# A nanobody against a Parcubacteria peptidase A2 domain

The starting design is a nanobody (VHH) directed at a peptidase A2 domain-containing protein from the Parcubacteria group. All structures and outcomes here are model predictions, and none comes from an experiment.

Target sequence: MKFQYWTASGVLDTRGKMVKRPMLEVEFVDKDGIKTNAVGLIDSGADTTMLNIQYADSLGIKLDEKNTRNILGVGNGTVRVYVSRFRFKIKRMEGGEIEVPAWYVDSNNVDILLGQEVFFELFKIKFEKDHGVFELSQVKK

Starting nanobody: QVQLVESGGGLVQAEGSLRLSCLVSGDLLSKSMVGWYRQAPGKQREFVARIMKSGYTDYADSVRGRFTISKDNSKKTLYLQMGSLQPEDTAVYYCRLEKRGSYWGQGTQVTVSS

Predicted starting complex, target first:
Amino acid sequence: MKFQYWTASGVLDTRGKMVKRPMLEVEFVDKDGIKTNAVGLIDSGADTTMLNIQYADSLGIKLDEKNTRNILGVGNGTVRVYVSRFRFKIKRMEGGEIEVPAWYVDSNNVDILLGQEVFFELFKIKFEKDHGVFELSQVKK
Amino acid sequence: QVQLVESGGGLVQAEGSLRLSCLVSGDLLSKSMVGWYRQAPGKQREFVARIMKSGYTDYADSVRGRFTISKDNSKKTLYLQMGSLQPEDTAVYYCRLEKRGSYWGQGTQVTVSS
């Protein structure tokens, strides 16, 4: 199934063109049973799906202080993440709920990143930025 | 104590605009995920819009492009600018703050006449 690249409002590349990103609409149910949605960046450079830590409260996920890791950030620094899971549906795509391992991080630079572990194994992903689209196809056995 | 007080609701004609406000006590607005929800008569409460601590926003499909969520931390106020209002937007609108639990305001009525 094909999806449109999203324009990053107010962001220009070095040529003065609006930046476009491969954003995937996802749907999930919060702790109160209310269906909600967000967008995740398809990020082949992320080893694991990452969410802003603020999503944990709305999802009703109890983050365990004993289940954390320090991961390498940009440069020589590290950042602490909480290890858990993220369960969602891909909007406009047929199929059930997907559950992936996820890192929850307290960072203003992270909203939702869809990373390599599990998610990239479920789909063939084709990026056609010259046509402003990307395609997800389920991996067949 | 956490208090959330909505205001700015009322009666408006279709295609009209309203701006809802939610005053948040203390300094919680700057530290929390906050959003707007609505409930029409006989319906379940539904998500409208969310703004993260970082400023990232998300919208329900039914309001995307017509509504804008924003906040002003110095005024401790969450906003919902509603444009191109339709009768289907008629509901009680609630602000919600999420931090180690959920806090709800009392709601403000929005009525859109045709």
């Amino acid at each position: 199934m094909k999806f449109q690249y999203w324009t990053a409002s107010g962001v220009l590349d070095t040529r003065g063109k609006m930046v476009k990103r491969p954003m995937l609409e996802v749907e999930f149910v919060d702790k109160d049973g209310i269906k909600t949605n967000a967008v995740g960046l398809i990020d082949s450079g992320a080893d694991t799906t990452m969410l802003n830590i603020q999503y944990a409260d709305s999802l009703g996920i109890k983050l365990d202080e004993k289940n954390t890791r320090n991961i390498l950030g940009v440069g020589n620094g590290t950042v602490r993440v909480y290890v858990s899971r993220f369960r969602f549906k891909i909007k406009r795509m047929e199929g059930g709920e997907i559950e992936v391992p996820a890192w929850y991080v307290d960072s203003n630079n992270v909203d939702i990143l869809l990373g390599q572990e599990v998610f990239f194994e479920l789909f063939k992903i084709k990026f056609e930025k010259d046509h402003g689209v990307f395609e997800l196809s389920q991996v067949k056995k | 104590q956490v208090q959330l007080v909505e205001s700015g609701g009322g009666l408006v004609q279709a295609e009209g605009s309203l701006r809802l406000s939610c005053l948040v006590s203390g300094d919680l607005l700057s530290k929390s995920m906050v959003g707007w929800y609505r409930q029409a008569p006989g319906k379940q409460r539904e998500f409208v819009a969310r703004i993260m601590k970082s400023g990232y926003t998300d919208y329900a499909d039914s309001v995307r492009g017509r509504f804008t969520i924003s906040k002003d931390n110095s005024k401790k106020t969450l906003y919902l600018q509603m444009g191109s209002l339709q009768p289907e937007d008629t509901a009680v609108y609630y602000c919600r703050l999420e931090k180690r639990g959920s806090y709800w305001g009392q709601g403000t009525q929005v009525t859109v006449s045709s």

Numbering runs sequentially along each chain, without an antibody scheme. Residues belong to the nanobody unless marked as the target's.

Met33 in CDR1 and Met52 in CDR2 rest against the target's helical Gln54 and Tyr55. Arg50 hydrogen-bonds to a target strand at Thr36 and Asn37, while framework residues Tyr37 and Trp104 cover target Ile34. In CDR3, Arg96 forms salt bridges with target Asp30 and Asp32.

## CDR2 against the helix and strand

The swap p.Met52Leu is predicted to bind far more tightly. Leucine keeps methionine's contacts with target Asn52, Gln54 and Tyr55, and nearby Tyr56 gains contacts with target Asn109 and Val110. A branched, less flexible side chain may settle this part of CDR2. This mutant becomes the current lead.

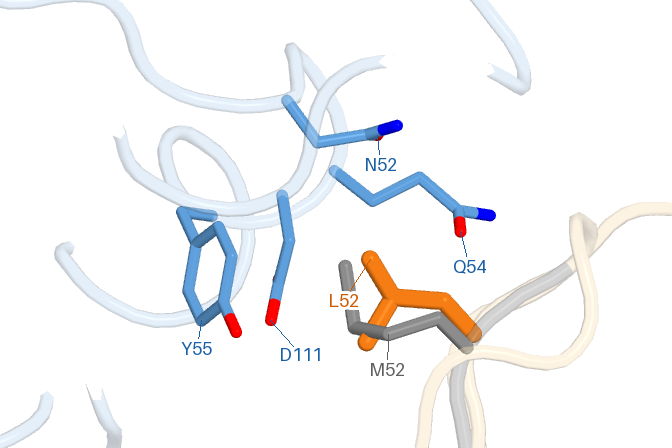
The p.Met52Leu swap, with the old side chain gray, the new one orange, and target Asn52, Gln54, Tyr55 and Asp111 blue. Each close-up shows one of several predicted models, with close polar atoms joined by dashes; the description keeps to bonds found in a majority of the models.

With p.Leu52Glu, predicted binding is much weaker. Glutamate hydrogen-bonds to target Tyr55 but gives up leucine's nonpolar packing and brings a negative charge beside target Asp111, a likely source of repulsion. Lys53 also loses its salt bridge to target Asp106.

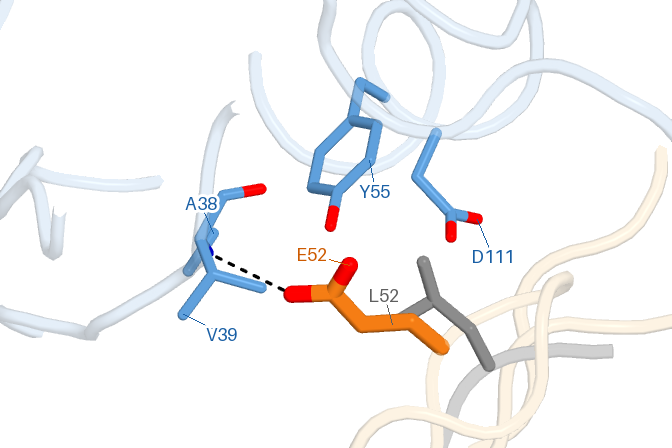
The p.Leu52Glu swap near target Tyr55 and Asp111, with the old binder laid onto the new pose.

The CDR2 swap p.Arg50Met is expected to hurt badly. Methionine cannot replace arginine's hydrogen bonds to target Thr36 and the Asn37 backbone, and the mutant has no reliable placement. Those bonds probably anchor the nanobody.

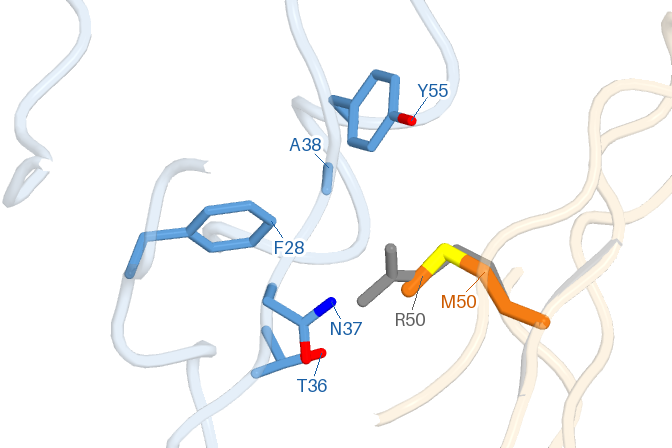
The p.Arg50Met swap laid onto the earlier pose, near target Thr36 and Asn37.

The p.Tyr56Pro mutant is predicted to bind worse. Tyrosine lies along the target loop from Asn109 to Asp111 and hydrogen-bonds to its backbone. Proline only grazes target Asp111 and has no polar side chain to offer the loop.

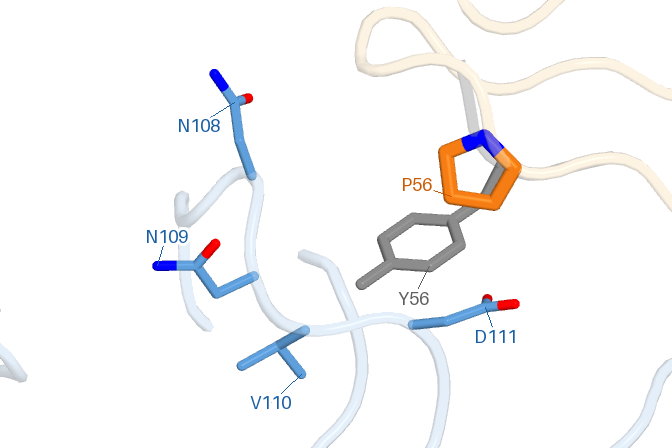
The p.Tyr56Pro swap beside target residues Asn108 to Asp111.

Predicted binding is essentially unchanged by p.Tyr59Ser. This CDR2 position bonds to target Asn37 through its own backbone, which serine does equally well. The current lead keeps Tyr59.

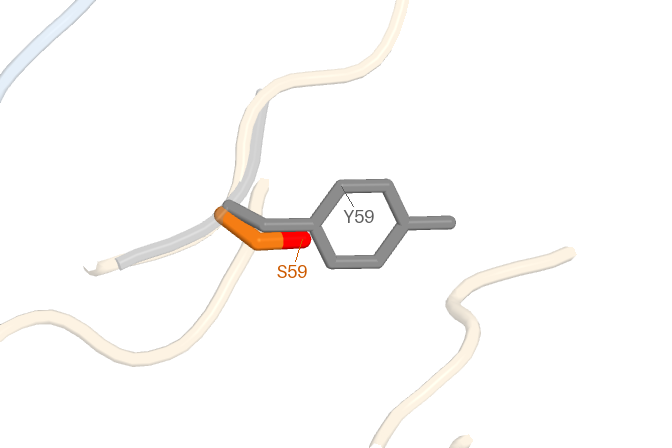
The p.Tyr59Ser swap, with no target residue close enough to be drawn.

## CDR2 and the neighbouring loops

Together, p.Ser54Glu, p.Tyr56Asn and p.Ser102Arg are expected to hurt. Glu54 adds hydrogen bonds to target Asn52 and Gln54, but Asn56 gives up most of tyrosine's loop contact. In CDR3, Arg102 trades serine's hydrogen bonds with target Lys31 and Asp32 for salt bridges to target Asp30 and Asp32, bringing its positive charge near that lysine. The swaps' separate effects are unknown.

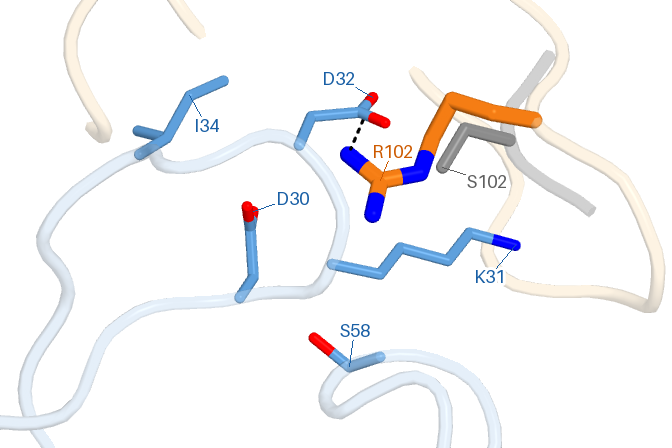
The p.Ser102Arg swap near target Asp30, Lys31 and Asp32.

The p.Leu52Gly mutant is predicted to bind far more weakly. Glycine makes no lasting contact where leucine meets the target helix. Arg50 also loses its bond to target Thr36, and Tyr56 its bond to target Asn109, suggesting that leucine supports its neighbours.

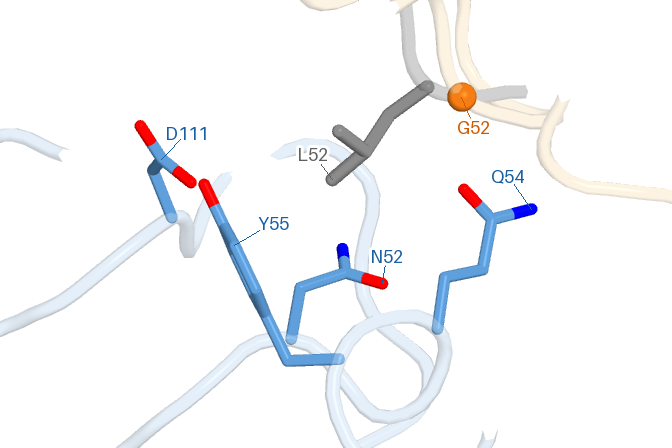
The p.Leu52Gly swap facing target Asn52, Gln54 and Tyr55.

Combining p.Tyr56Asp, p.Glu98Leu and p.Ser102Thr makes predicted binding much weaker, and the complex cannot be modelled with confidence. On the earlier pose, Asp56 would face acidic target Asp111, Leu98 would forfeit a CDR3 salt bridge to target Lys31, and Thr102 would add bulk beside that lysine. Any of these could contribute.

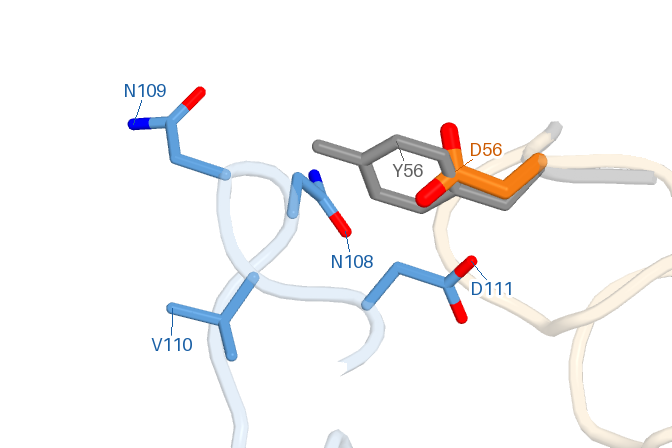
The p.Tyr56Asp swap laid onto the earlier pose, beside target residues Asn108 to Asp111.

In CDR1, p.Ser32Tyr is expected to help. Both residues only brush target Gln54, so the contacts do not explain the gain. Tyr32 joins Leu52 in the current lead.

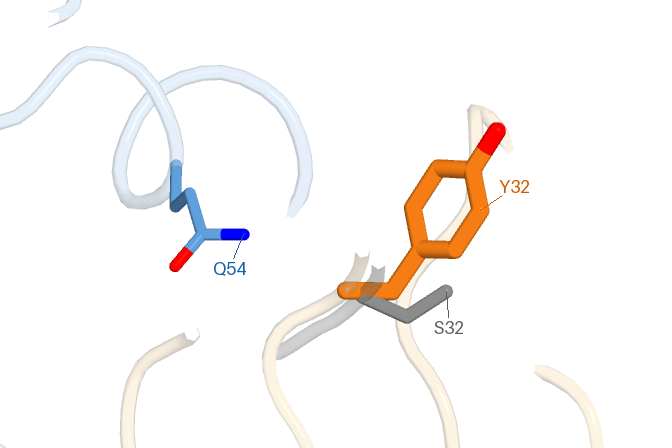
The p.Ser32Tyr swap near target Gln54.

Predicted binding is far weaker with p.Tyr56Glu. Tyrosine's packing and hydrogen bond along the target loop disappear, leaving a carboxylate close to target Asp111. Charge repulsion probably compounds the lost contact.

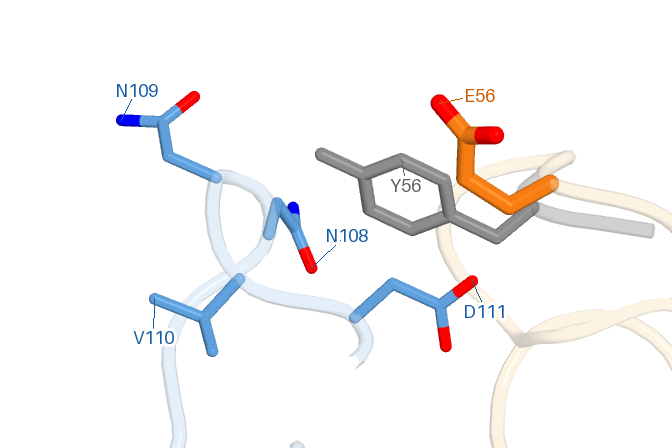
The p.Tyr56Glu swap beside target residues Asn108 to Asp111.

The p.Arg50Thr mutant is predicted to bind much worse. Threonine makes only glancing contact with target Asn37, and the nanobody docks differently. Although polar, it seems too short to reproduce arginine's hydrogen bonds to the strand.

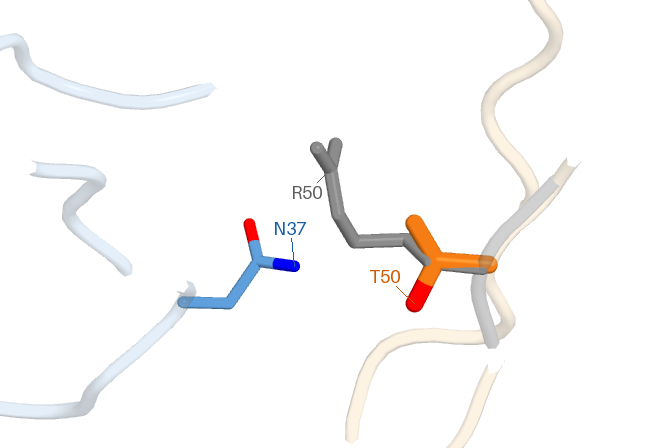
The p.Arg50Thr swap near target Asn37, with the old binder laid onto the new pose.

## CDR1, CDR3 and the strand between their contacts

The swap p.Tyr32His is expected to make little difference. Histidine, like tyrosine, only skims target Gln54, so either ring appears acceptable at this edge. Tyr32 stays.

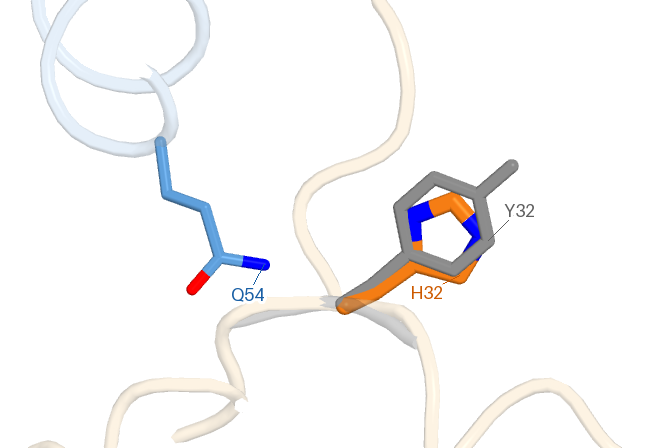
The p.Tyr32His swap near target Gln54.

In CDR3, p.Ser102Pro is predicted to bind far worse. Proline touches target Lys31 but loses serine's hydrogen bonds to it and to target Asp32. The salt bridge from Glu98 to that lysine also goes, perhaps because proline reshapes the loop.

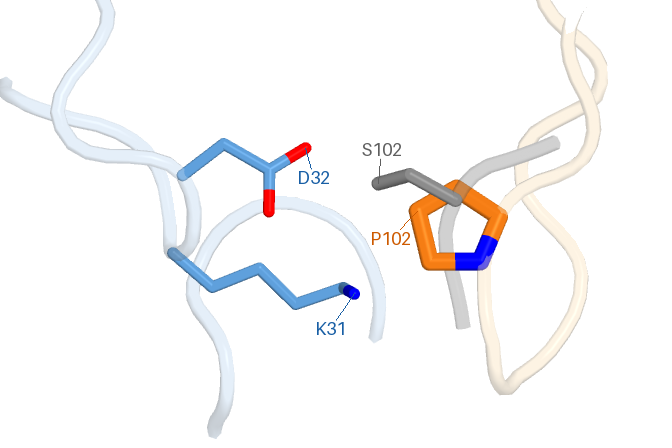
The p.Ser102Pro swap beside target Lys31 and Asp32.

A mutant carrying p.Tyr32Leu, p.Met33Gly and p.Arg50Glu has much weaker predicted binding and no dependable docking. It removes the peripheral ring, the methionine against target Gln54 and Tyr55, and the arginine bonded to the target strand. The result fits the other Arg50 replacements, though the CDR1 swaps may contribute.

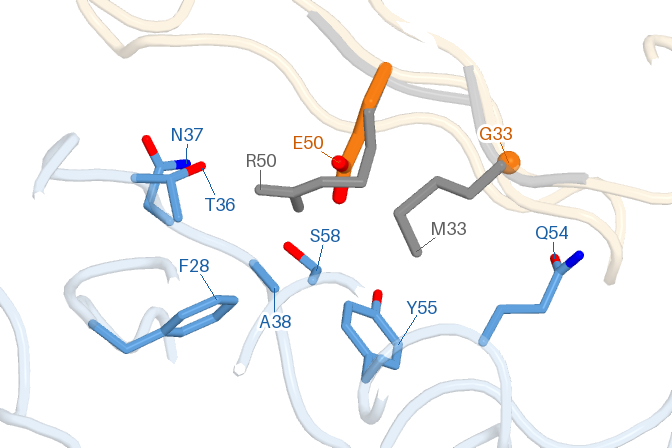
The p.Arg50Glu and p.Met33Gly swaps laid onto the earlier pose, near target Thr36, Asn37, Gln54 and Tyr55.

The combination of p.Tyr32Asn, p.Met33Leu and p.Arg50Tyr is expected to hurt. The nanobody shifts: Asn32 loses touch with the target, Leu33 leaves the helix to graze target Asn37, and Tyr50 meets target Glu25 and Lys91 instead of Thr36 and Asn37. The new contacts apparently do not make up for the old.

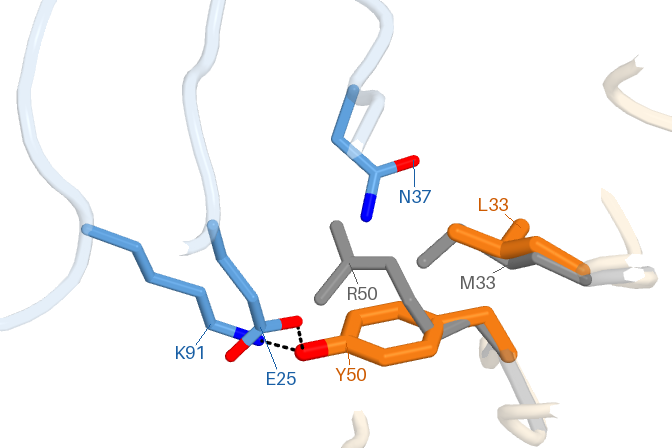
The p.Arg50Tyr and p.Met33Leu swaps near target Glu25, Asn37 and Lys91, with the old binder laid onto the new pose.

## Around target Asp111, Lys31 and Tyr55

Predicted binding is stronger with p.Tyr56Ser, p.Lys99Thr and p.Gly101Glu together. Ser56 exchanges tyrosine's broad loop contact for a hydrogen bond to target Asp111. In CDR3, Lys99 only brushes target Asp57, whereas Thr99 and its neighbour Arg100 now bond to target Lys31 through their backbones. Glu101, like glycine, hardly meets that lysine, though the more negative loop may suit it. No single swap can be credited, and all three enter the current lead.

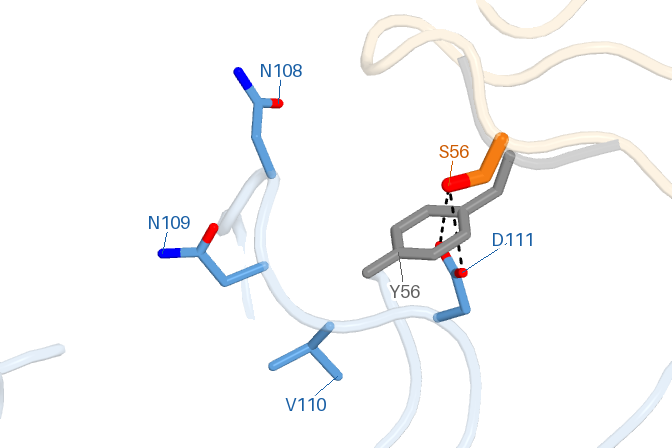
The p.Tyr56Ser swap beside target residues Asn108 to Asp111.

The CDR2 mutant p.Asp58Val is predicted to bind more weakly. Aspartate touches target Ala38 and hydrogen-bonds to target Tyr55, while valine leans on target Asn37 instead. Losing that bond, along with the salt bridge from Lys53 to target Asp106, probably accounts for the drop.

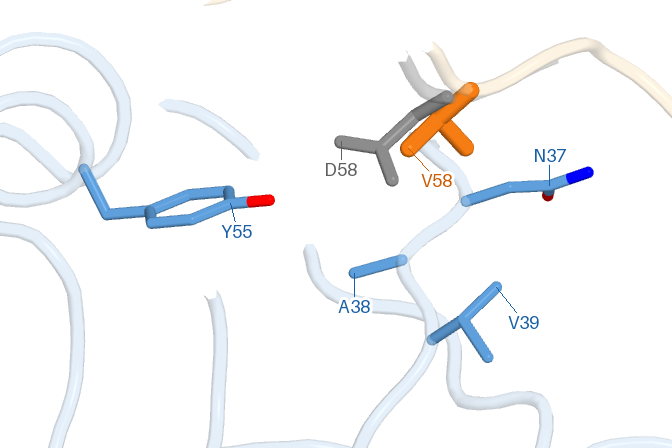
The p.Asp58Val swap near target Asn37, Ala38 and Tyr55.

Making p.Leu52Phe, p.Tyr59Leu and p.Glu101Asp at once is expected to hurt greatly. Phe52 still meets the target helix, but Met33 loses contact with target Tyr55. Leu59 keeps the backbone bond to target Asn37, and Asp101 stays at the fringe of target Lys31. Crowding by the larger ring is plausible, but the swaps are not tested separately.

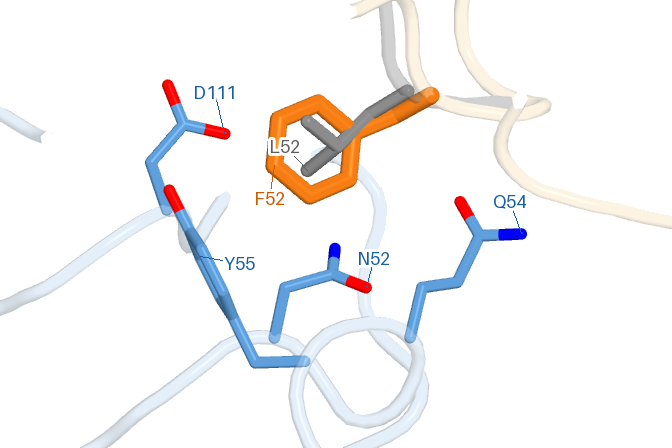
The p.Leu52Phe swap facing target Asn52, Gln54 and Tyr55.

## The whole interface

The best design overall carries p.Ser32Tyr, p.Met52Leu, p.Tyr56Ser, p.Lys99Thr and p.Gly101Glu. It is predicted to bind far more tightly than the starting nanobody, with a confidently modelled interface.

Final nanobody: QVQLVESGGGLVQAEGSLRLSCLVSGDLLSKYMVGWYRQAPGKQREFVARILKSGSTDYADSVRGRFTISKDNSKKTLYLQMGSLQPEDTAVYYCRLETRESYWGQGTQVTVSS

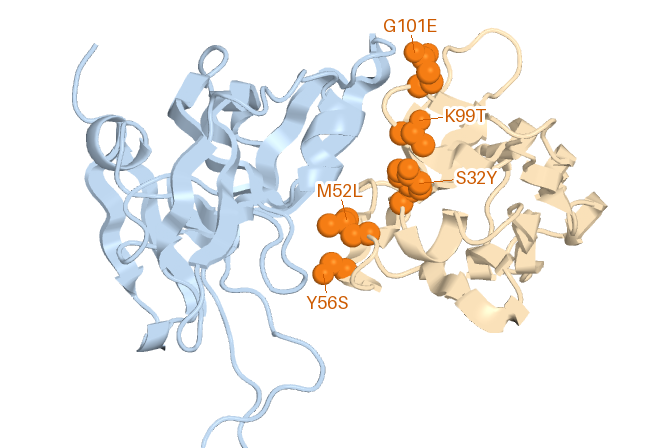
The final complex, with the target pale blue, the nanobody pale orange, and side chains that differ from the start as orange spheres.

The predictions favor Arg50 bonded to the target strand at Thr36 and Asn37, and a medium-sized hydrophobic residue, best leucine, at position 52 beside Met33 and target Tyr55. Asp58 supplies a hydrogen bond to the same tyrosine. Position 56 suits an uncharged hydroxyl-bearing residue: tyrosine, or serine alongside Thr99 and Glu101. Position 32 favors a ring, while position 59 works through its backbone and tolerates serine.

In CDR3, the favored designs keep Arg96 paired with target Asp30 and Asp32, and a small hydrogen-bonding serine at position 102. The predictions argue against replacing Arg50, emptying position 52, putting proline at 56 or 102, and placing an acidic side chain at 52 or 56, near target Asp111.